The target is a DUF222 domain-containing protein from Mycolicibacterium.

Target sequence: MTSECDVAWELVECVRARLTIAELNNTYVNLGIGEFDAVIQAAMTVVERERLSVPDSLADMLHDWRLAHHPDGAAADRLTRQIAQCRLSSDFTMR

Starting nanobody, numbered sequentially like the target: QVQLVESGGGLVQSGDSLRLSCTASGRIFRNSLLGWYRQAPGKRRELVADISPSGNTNYADSVKGRFTISRDNTKDTVYLQMNSLKPEDTAVYYCNAIDTYTYEEYWGKGTQVTVSS

Structure prediction before any mutation:
């Protein structure tokens, strides 16, 4: 069973080169205090902003995480769009 | 299979209104996050509005108060009511559906909206 912690750390590895200084500080503080949900959601905002792609395996993990932790509501809607559009197999990103 | 069929684009003048429609088939429609995107020449495709299966809406700042997204589940149709149109709204508008369980994404072919001054 993939933990929320594992998803958070893997996603941060994908986005860290694109974080602003403020985002970097907030991300590592939240990782340190175990606020993994906040880390994942903030990182997905960066993924969307920078139009980054993640490996499909990570996207699948993110989707399973989203279903378990955000089954419905506004966060679920935003995350559904963000996760679908960040897959390496997706053509959403304008290159 | 989901197919997205768009209609309602055209040439209008600044201040006019247009209503875009997009029909998506069947059960996938009910379970999908539905959205409208636009792409102006030389610009990246951007989200205009989306609406969740439960009816929650989200809008780009540039269209808040002027555009309204809605869905009619009995007709499998999502609408974008565009009021107080500006030349800056000129773009190809695309319908999008993302299945909230499978995260499969579908796009329409786009419909042109041109707003002259």
């Amino acid at each position: 069973m993939t933990s929320e912690c594992d998803v958070a750390w893997e996603l941060v590895e994908c986005v860290r080169a694109r974080l602003t200084i403020a985002e970097l500080n907030n991300t590592y503080v939240n990782l340190g205090i175990g606020e993994f949900d906040a880390v994942i959601q903030a990182a997905m905002t960066v993924v969307e902003r920078e139009r980054l792609s993640v490996p499909d395996s990570l996207a699948d993990m993110l989707h399973d995480w989203r279903l378990a932790h955000h089954p419905d509501g506004a966060a679920a809607d935003r995350l559904t769009r963000q996760i679908a559009q960040c897959r390496l197999s997706s053509d959403f990103t304008m290159r | 299979q989901v197919q997205l069929v768009e209609s309602g684009g055209g040439l209008v003048q600044s201040g006019d209104s247009l209503r875009l429609s997009c029909t998506a088939s069947g059960r996938i429609f009910r379970n999908s996050l539905l959205g409208w995107y636009r792409q102006a020449p030389g610009k990246r495709r951007e989200l205009v509005a989306d609406i969740s299966p439960s009816g929650n809406t989200n809008y780009a700042d540039s269209v808040k108060g002027r555009f309204t997204i809605s869905r009619d589940n009995t007709k499998d149709t999502v609408y974008l009511q565009m009021n107080s149109l500006k030349p800056e709204d000129t773009a190809v508008y695309y319908c999008n559906a993302i299945d909230t369980y499978t995260y499969e994404e579908y796009w329409g072919k786009g419909t042109q909206v041109t707003v002259s001054s």

All structures and outcomes here are computed, and none was measured by experiment.

## Candidate 1

With S to K at position 52, in CDR2, is the binder predicted to retain less affinity than the starting design, our first baseline? Yes, much less. Binder S52 only grazes target D77. Lysine could in principle pair with that aspartate, but the variant has no reliable pose, perhaps because the side chain is too long.

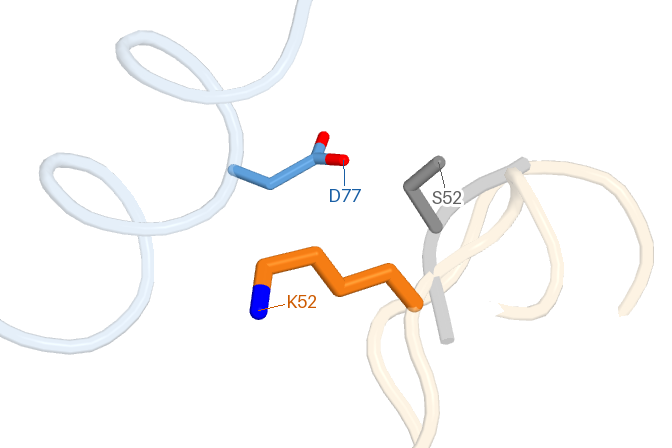
S to K at position 52 beside target D77, with the old side chain gray, the new one orange and the target blue. These views use one predicted model apiece and draw its polar contacts as dashes; only those that persist from model to model count as bonds in the text.

## Candidate 2

Claim: with S to L at position 52 and Y to N at position 101, in CDR3, predicted binding about equals the baseline's. True or false? False; it is worse. Binder L52 now rests against target D77 and R81, but N101 lacks the backbone hydrogen bond that Y101 made to target H63. The pose shifts, bringing new hydrogen bonds from binder N56 to target R81 while costing contacts with target D77 and R51 elsewhere. Neither substitution can be blamed alone.

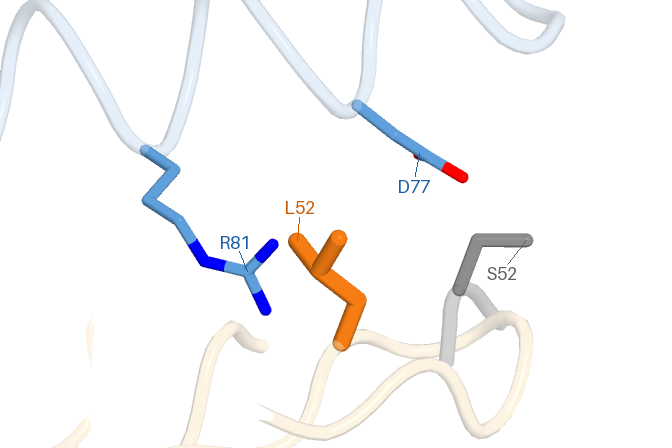
S to L at position 52, with target D77 and R81.

## Candidate 3

Is S to H at position 52 expected to increase affinity? No; a large decrease is expected. Serine's light touch on target D77 gives way to no dependable pose at all. A ring may be too bulky here.

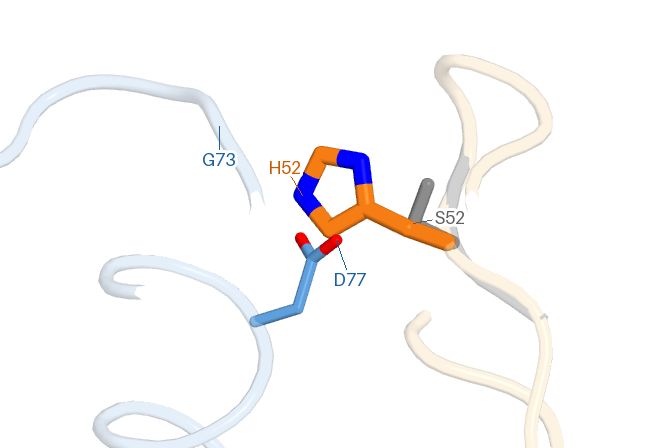
S to H at position 52, laid onto the baseline pose, with target G73 and D77.

## Candidate 4

Is predicted binding preserved with S to T at position 52? No, it is reduced. Threonine lies more closely against target D77, but the binder moves. Its S54 and N56 gain hydrogen bonds to target D77 and R81, while its L33 leaves target D77 and its Y37 loses a hydrogen bond to target Q85. Even one methyl group, branching near the backbone, seems to disturb the fit.

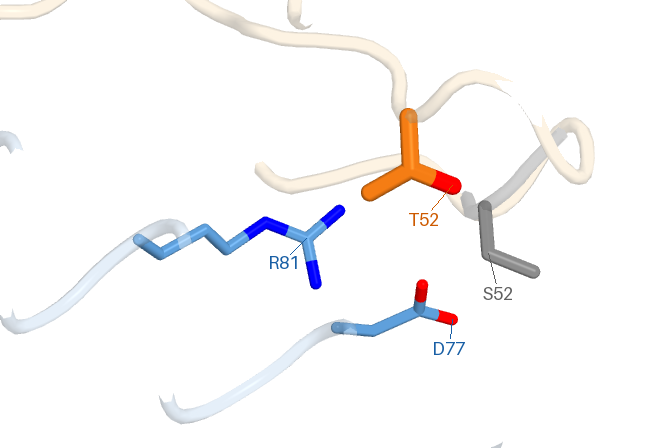
S to T at position 52, with target D77 and R81.

## Candidate 5

If the binder carried Y to F at position 103, in CDR3, would its modelled binding get stronger? No, it would stay about the same. Phenylalanine keeps tyrosine's packing against target H63 and A84 and adds I83 and R87, with a backbone hydrogen bond to the latter. Binder E105 also forms a salt bridge with target R87. The hydroxyl looks dispensable, yet the extra contacts bring no clear gain, and the baseline stands.

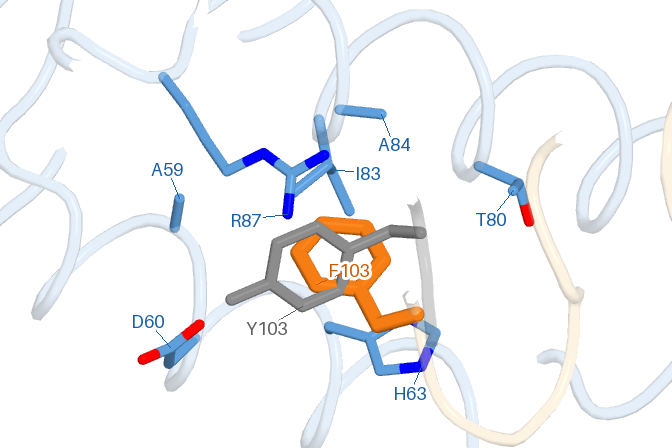
Y to F at position 103, with target residues including H63, I83, A84 and R87.

## Candidate 6

True or false: with S to R at position 52, the binder is no longer predicted to bind as well as the baseline. True; it binds far less well in the model. Where serine brushed target D77, arginine yields no credible pose. As with lysine, a complementary charge apparently cannot make up for a long side chain.

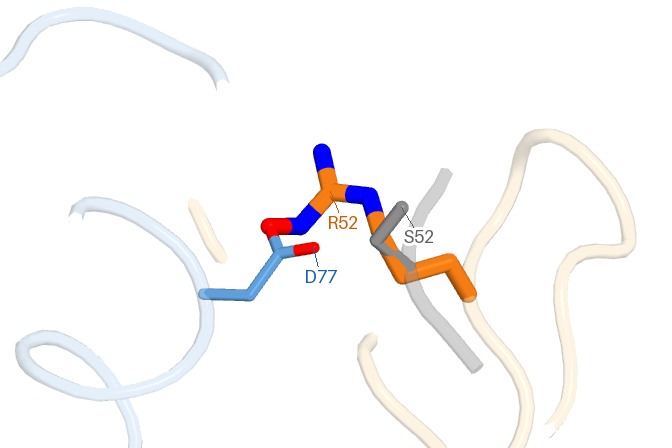
S to R at position 52, with target D77.

## Candidate 7

Does a variant with P to I at position 53, in CDR2, and T to V at position 100, in CDR3, retain less predicted affinity? Yes, far less. Binder P53 had no consistent target contact, while T100 lay against target T80 and made a backbone hydrogen bond to target R66. No reliable pose remains. Proline may help shape its loop, but this pair cannot separate the two effects.

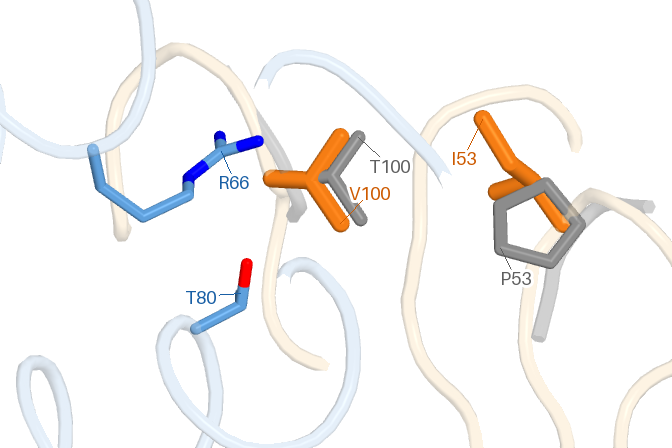
T to V at position 100 and P to I at position 53, with target R66 and T80.

## Candidate 8

Claim: with L to G at position 33, in CDR1, the variant and the baseline are predicted to bind about equally. True or false? False; the variant is far worse. Binder L33 sits against target D77 and R81, and with glycine the model finds no convincing pose. Removing the side chain probably leaves a gap and loosens the loop.

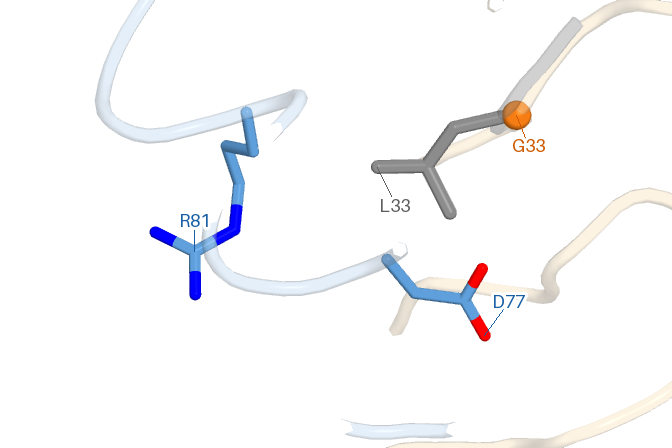
L to G at position 33, laid onto the baseline pose, with target D77 and R81.

## Candidate 9

Is N to R at position 56, in CDR2, expected to increase affinity? Yes, an increase is expected. Asparagine hardly reached target G73 and D77. Arginine forms salt bridges with target D72 and D77, hydrogen-bonds to the G73 backbone and lies against G73 and A74. Elsewhere, binder E105 gains a hydrogen bond to target S90. From this position, a long, positive side chain seems well placed to reach the acidic patch. This variant becomes the baseline.

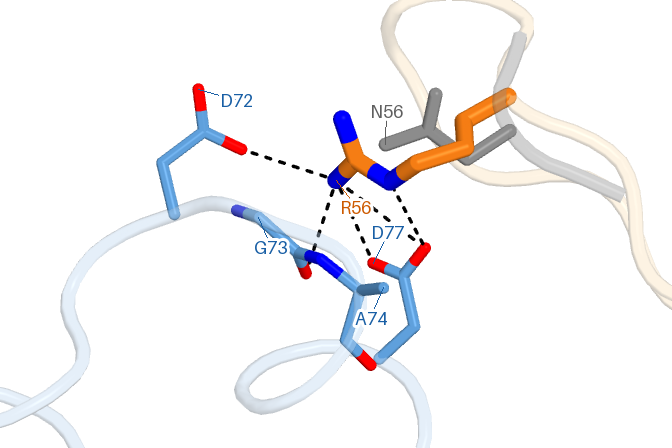
N to R at position 56, with target D72, G73, A74 and D77.

## Candidate 10

Is predicted binding preserved with N to Q at position 96 and I to W at position 98, both in CDR3? No, it is greatly reduced. Binder N96 only skimmed target Q85, whereas I98 nestled against target T80, R81 and A84. The variant has no trustworthy pose. Tryptophan may crowd that helix, though the glutamine could also contribute.

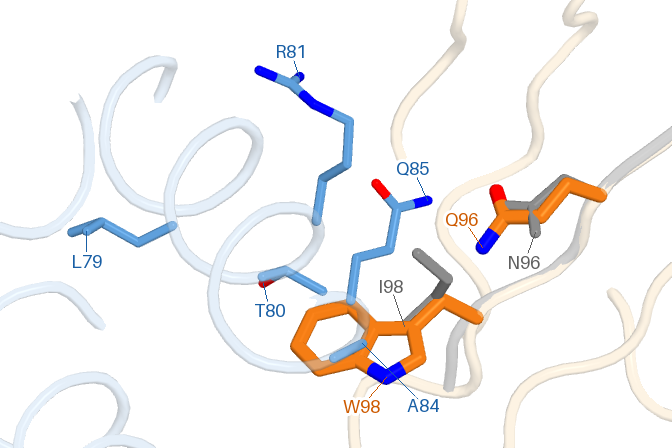
I to W at position 98 and N to Q at position 96, laid onto the baseline pose, with target residues including T80, R81, A84 and Q85.

## Candidate 11

If the binder carried L to H at position 33, would its predicted binding get stronger? No, it would weaken sharply. In this baseline, leucine covers target D77, T80 and R81; histidine gives no reliable pose. Together with the glycine result, this suggests that the site needs leucine's shape and nonpolar surface.

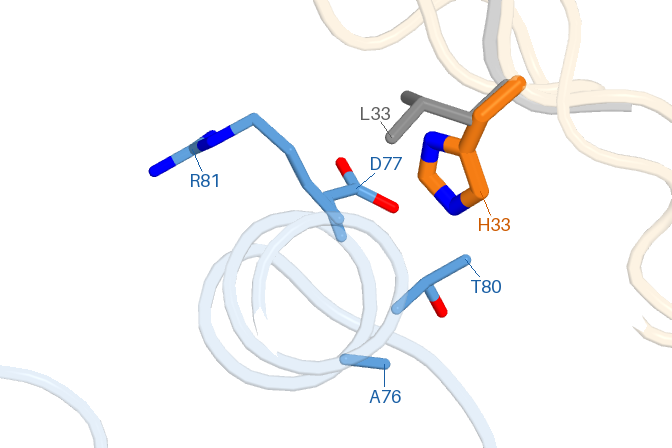
L to H at position 33, laid onto the baseline pose, with target A76, D77, T80 and R81.

## Candidate 12

True or false: with E to Q at position 105, in CDR3, predicted binding falls short of the baseline's. False; it is about as good. Glutamine keeps glutamate's hydrogen bond to target Q85 and trades the one to S90 for one to the A84 backbone. Hydrogen bonding seems to matter more than charge here. The baseline keeps E105.

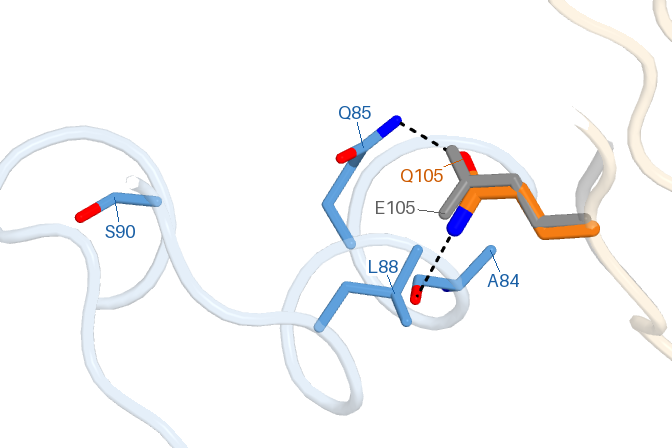
E to Q at position 105, with target A84, Q85, L88 and S90.

## Candidate 13

Does R to K at position 56 leave the binder with less predicted affinity? Yes, much less. Lysine only grazes target A74, giving up both salt bridges, to D72 and D77, and the hydrogen bond to G73. Binder Y103 also rearranges its contacts. Positive charge alone appears insufficient: arginine's longer reach and broad guanidinium group probably let it engage several partners at once.

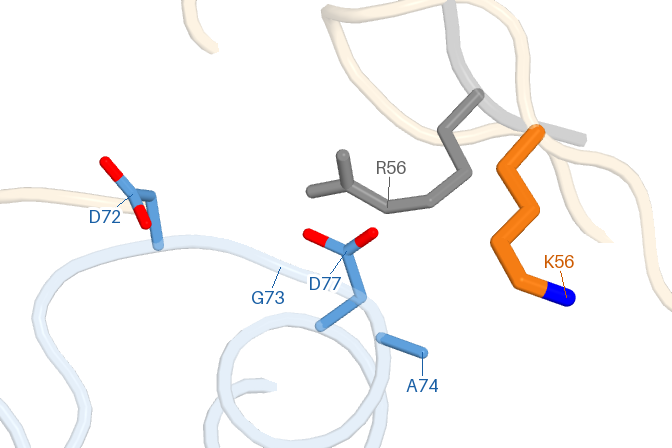
R to K at position 56, with target D72, G73, A74 and D77.

## Candidate 14

Claim: Y to V at position 101 leaves predicted binding about equal to the baseline's. True or false? True. Valine loses tyrosine's contact with target L67 but keeps the backbone hydrogen bond to target H63, so the ring seems to add little. The substitution is not carried forward.

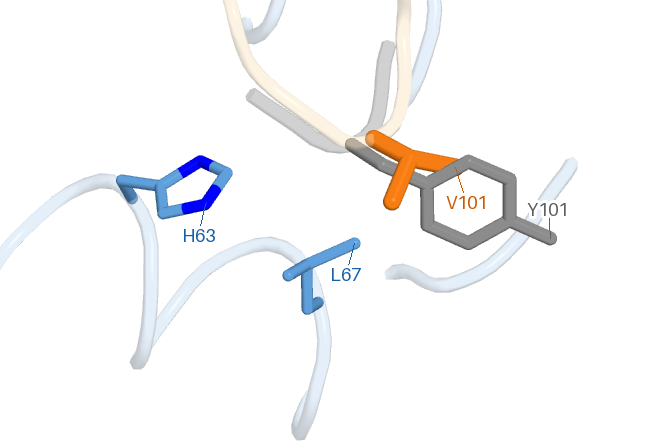
Y to V at position 101, with target H63 and L67.

## Candidate 15

Are S to N at position 52 and T to V at position 100 together expected to increase affinity? Yes, an increase is expected. Binder N52 hydrogen-bonds to target D77 and rests against it, where serine made only glancing contact. V100 keeps the backbone hydrogen bond to target R66 and adds packing on T80, which threonine lacked in this baseline. Binder Y103 also trades a hydrogen bond to target D60 for one to R66.

A compact hydrogen-bond donor plausibly suits the aspartate, and valine the methyl group of target T80, but the credit cannot be divided. Valine's presence here hints that replacing binder P53 was the trouble in candidate 7, though the background differs. Both substitutions join the baseline.

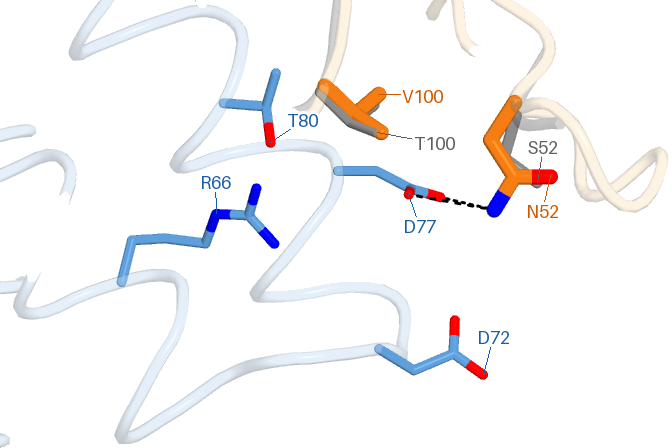
T to V at position 100 and S to N at position 52, with target R66, D72, D77 and T80.

## Candidate 16

Is predicted binding preserved with V to D at position 100? No, it is reduced. Aspartate keeps the backbone hydrogen bond to target R66, adds a salt bridge to it and replaces valine's packing on target T80 with a hydrogen bond. Binder L33 loses contact with that threonine, while I98 gains it. The new bonds may not repay the cost of taking a charged group out of water.

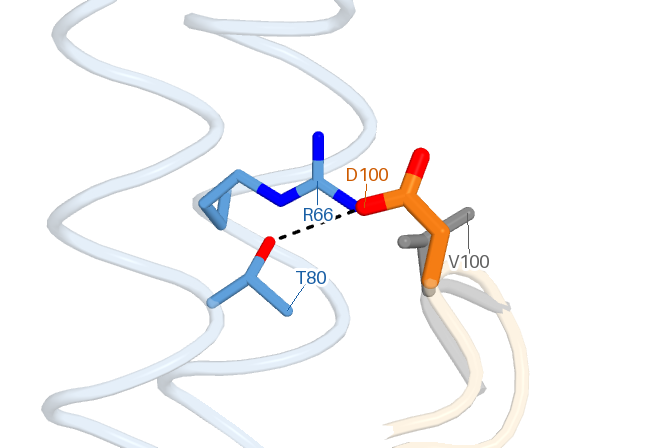
V to D at position 100, with target R66 and T80.

## Candidate 17

If the binder carried Y to W at position 103, would its computed binding get stronger? No, it would weaken greatly. Tryptophan keeps target H63, I83 and A84 and spreads to A59, D60 and R87, but loses tyrosine's contact with T80 and hydrogen bond to R66. Binder V100 leaves target T80 too. The contacts do not explain so large a drop, though the bigger ring may fit poorly.

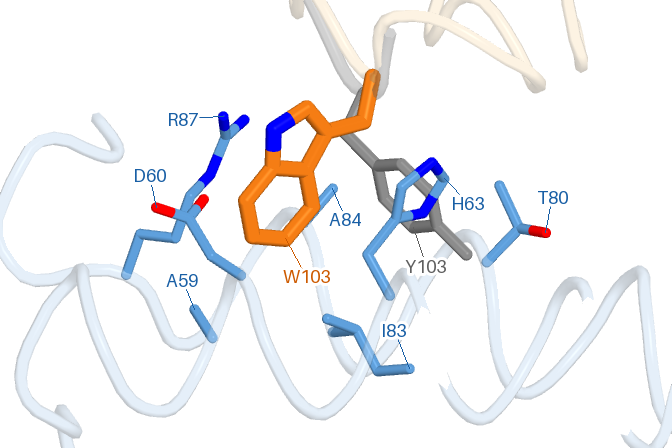
Y to W at position 103, with target residues including A59, D60, H63, I83, A84 and R87.

## Candidate 18

True or false: with Y to N at position 103, the binder is no longer predicted to bind as well as the baseline. False; it is predicted to bind better. Asparagine gives up target R66 and I83, stays against H63 and A84, and hydrogen-bonds to R87 and the backbone of T80. Binder V100 again leaves target T80, while binder Y37, I98 and E105 gain packing along that helix. A small amide seems to fit these polar groups better than a ring does. This substitution is kept.

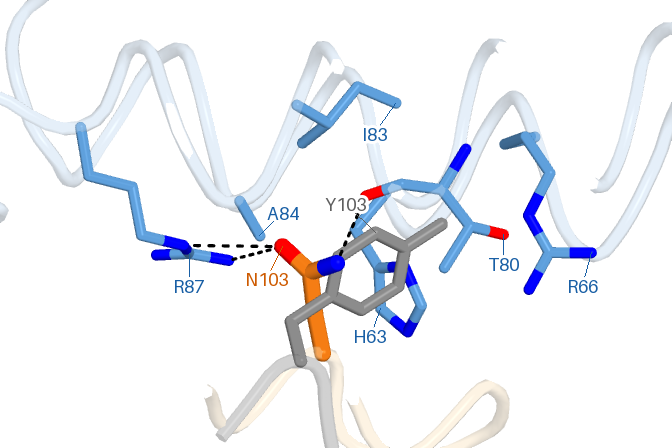
Y to N at position 103, with target H63, R66, T80, I83, A84 and R87.

## What the predictions favor

The best design is candidate 18, which carries N52, R56, V100 and N103. Its modelled interface is confident, and it is predicted to bind far better than the starting design.

Final sequence: QVQLVESGGGLVQSGDSLRLSCTASGRIFRNSLLGWYRQAPGKRRELVADINPSGRTNYADSVKGRFTISRDNTKDTVYLQMNSLKPEDTAVYYCNAIDVYTNEEYWGKGTQVTVSS

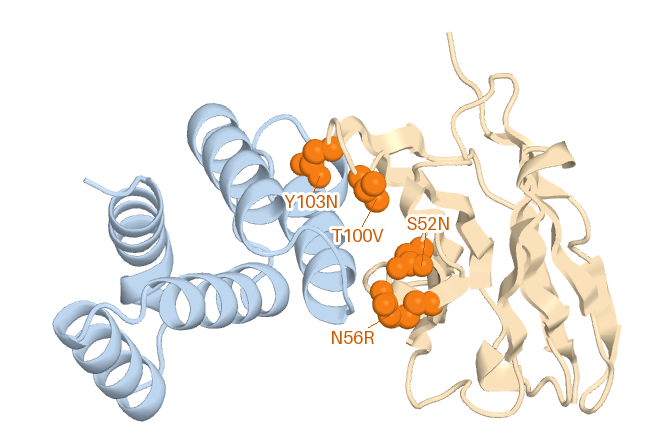
The whole final complex, with the target pale blue, the binder pale orange and the side chains that differ from the start as orange spheres.

The interface centers on the target helix bearing D77, T80, R81, A84 and Q85. Against it, the predictions favor keeping the aliphatic binder residues L33 and I98. Near target G73 and D77, they favor arginine at binder position 56, with a compact asparagine at 52 that was tested only alongside V100.

In CDR3, positions 100 and 101 hold target R66 and H63 through backbone hydrogen bonds; valine suits 100, and either tyrosine or valine serves at 101. Position 103 does best with a small amide, and 105 accepts glutamate or glutamine facing target Q85. Binder D50 pairs with target R81, and framework residues Y37, R45, L47 and W107 add support, though none of these was varied.

The predictions argue against large or beta-branched residues at binder position 52, glycine or histidine at 33, lysine at 56, aspartate at 100 and tryptophan at 103. Isoleucine at 53, glutamine at 96 and tryptophan at 98 are suspect, but were tried only in pairs. Fit appears to matter more to this target than extra contacts or a matching charge alone.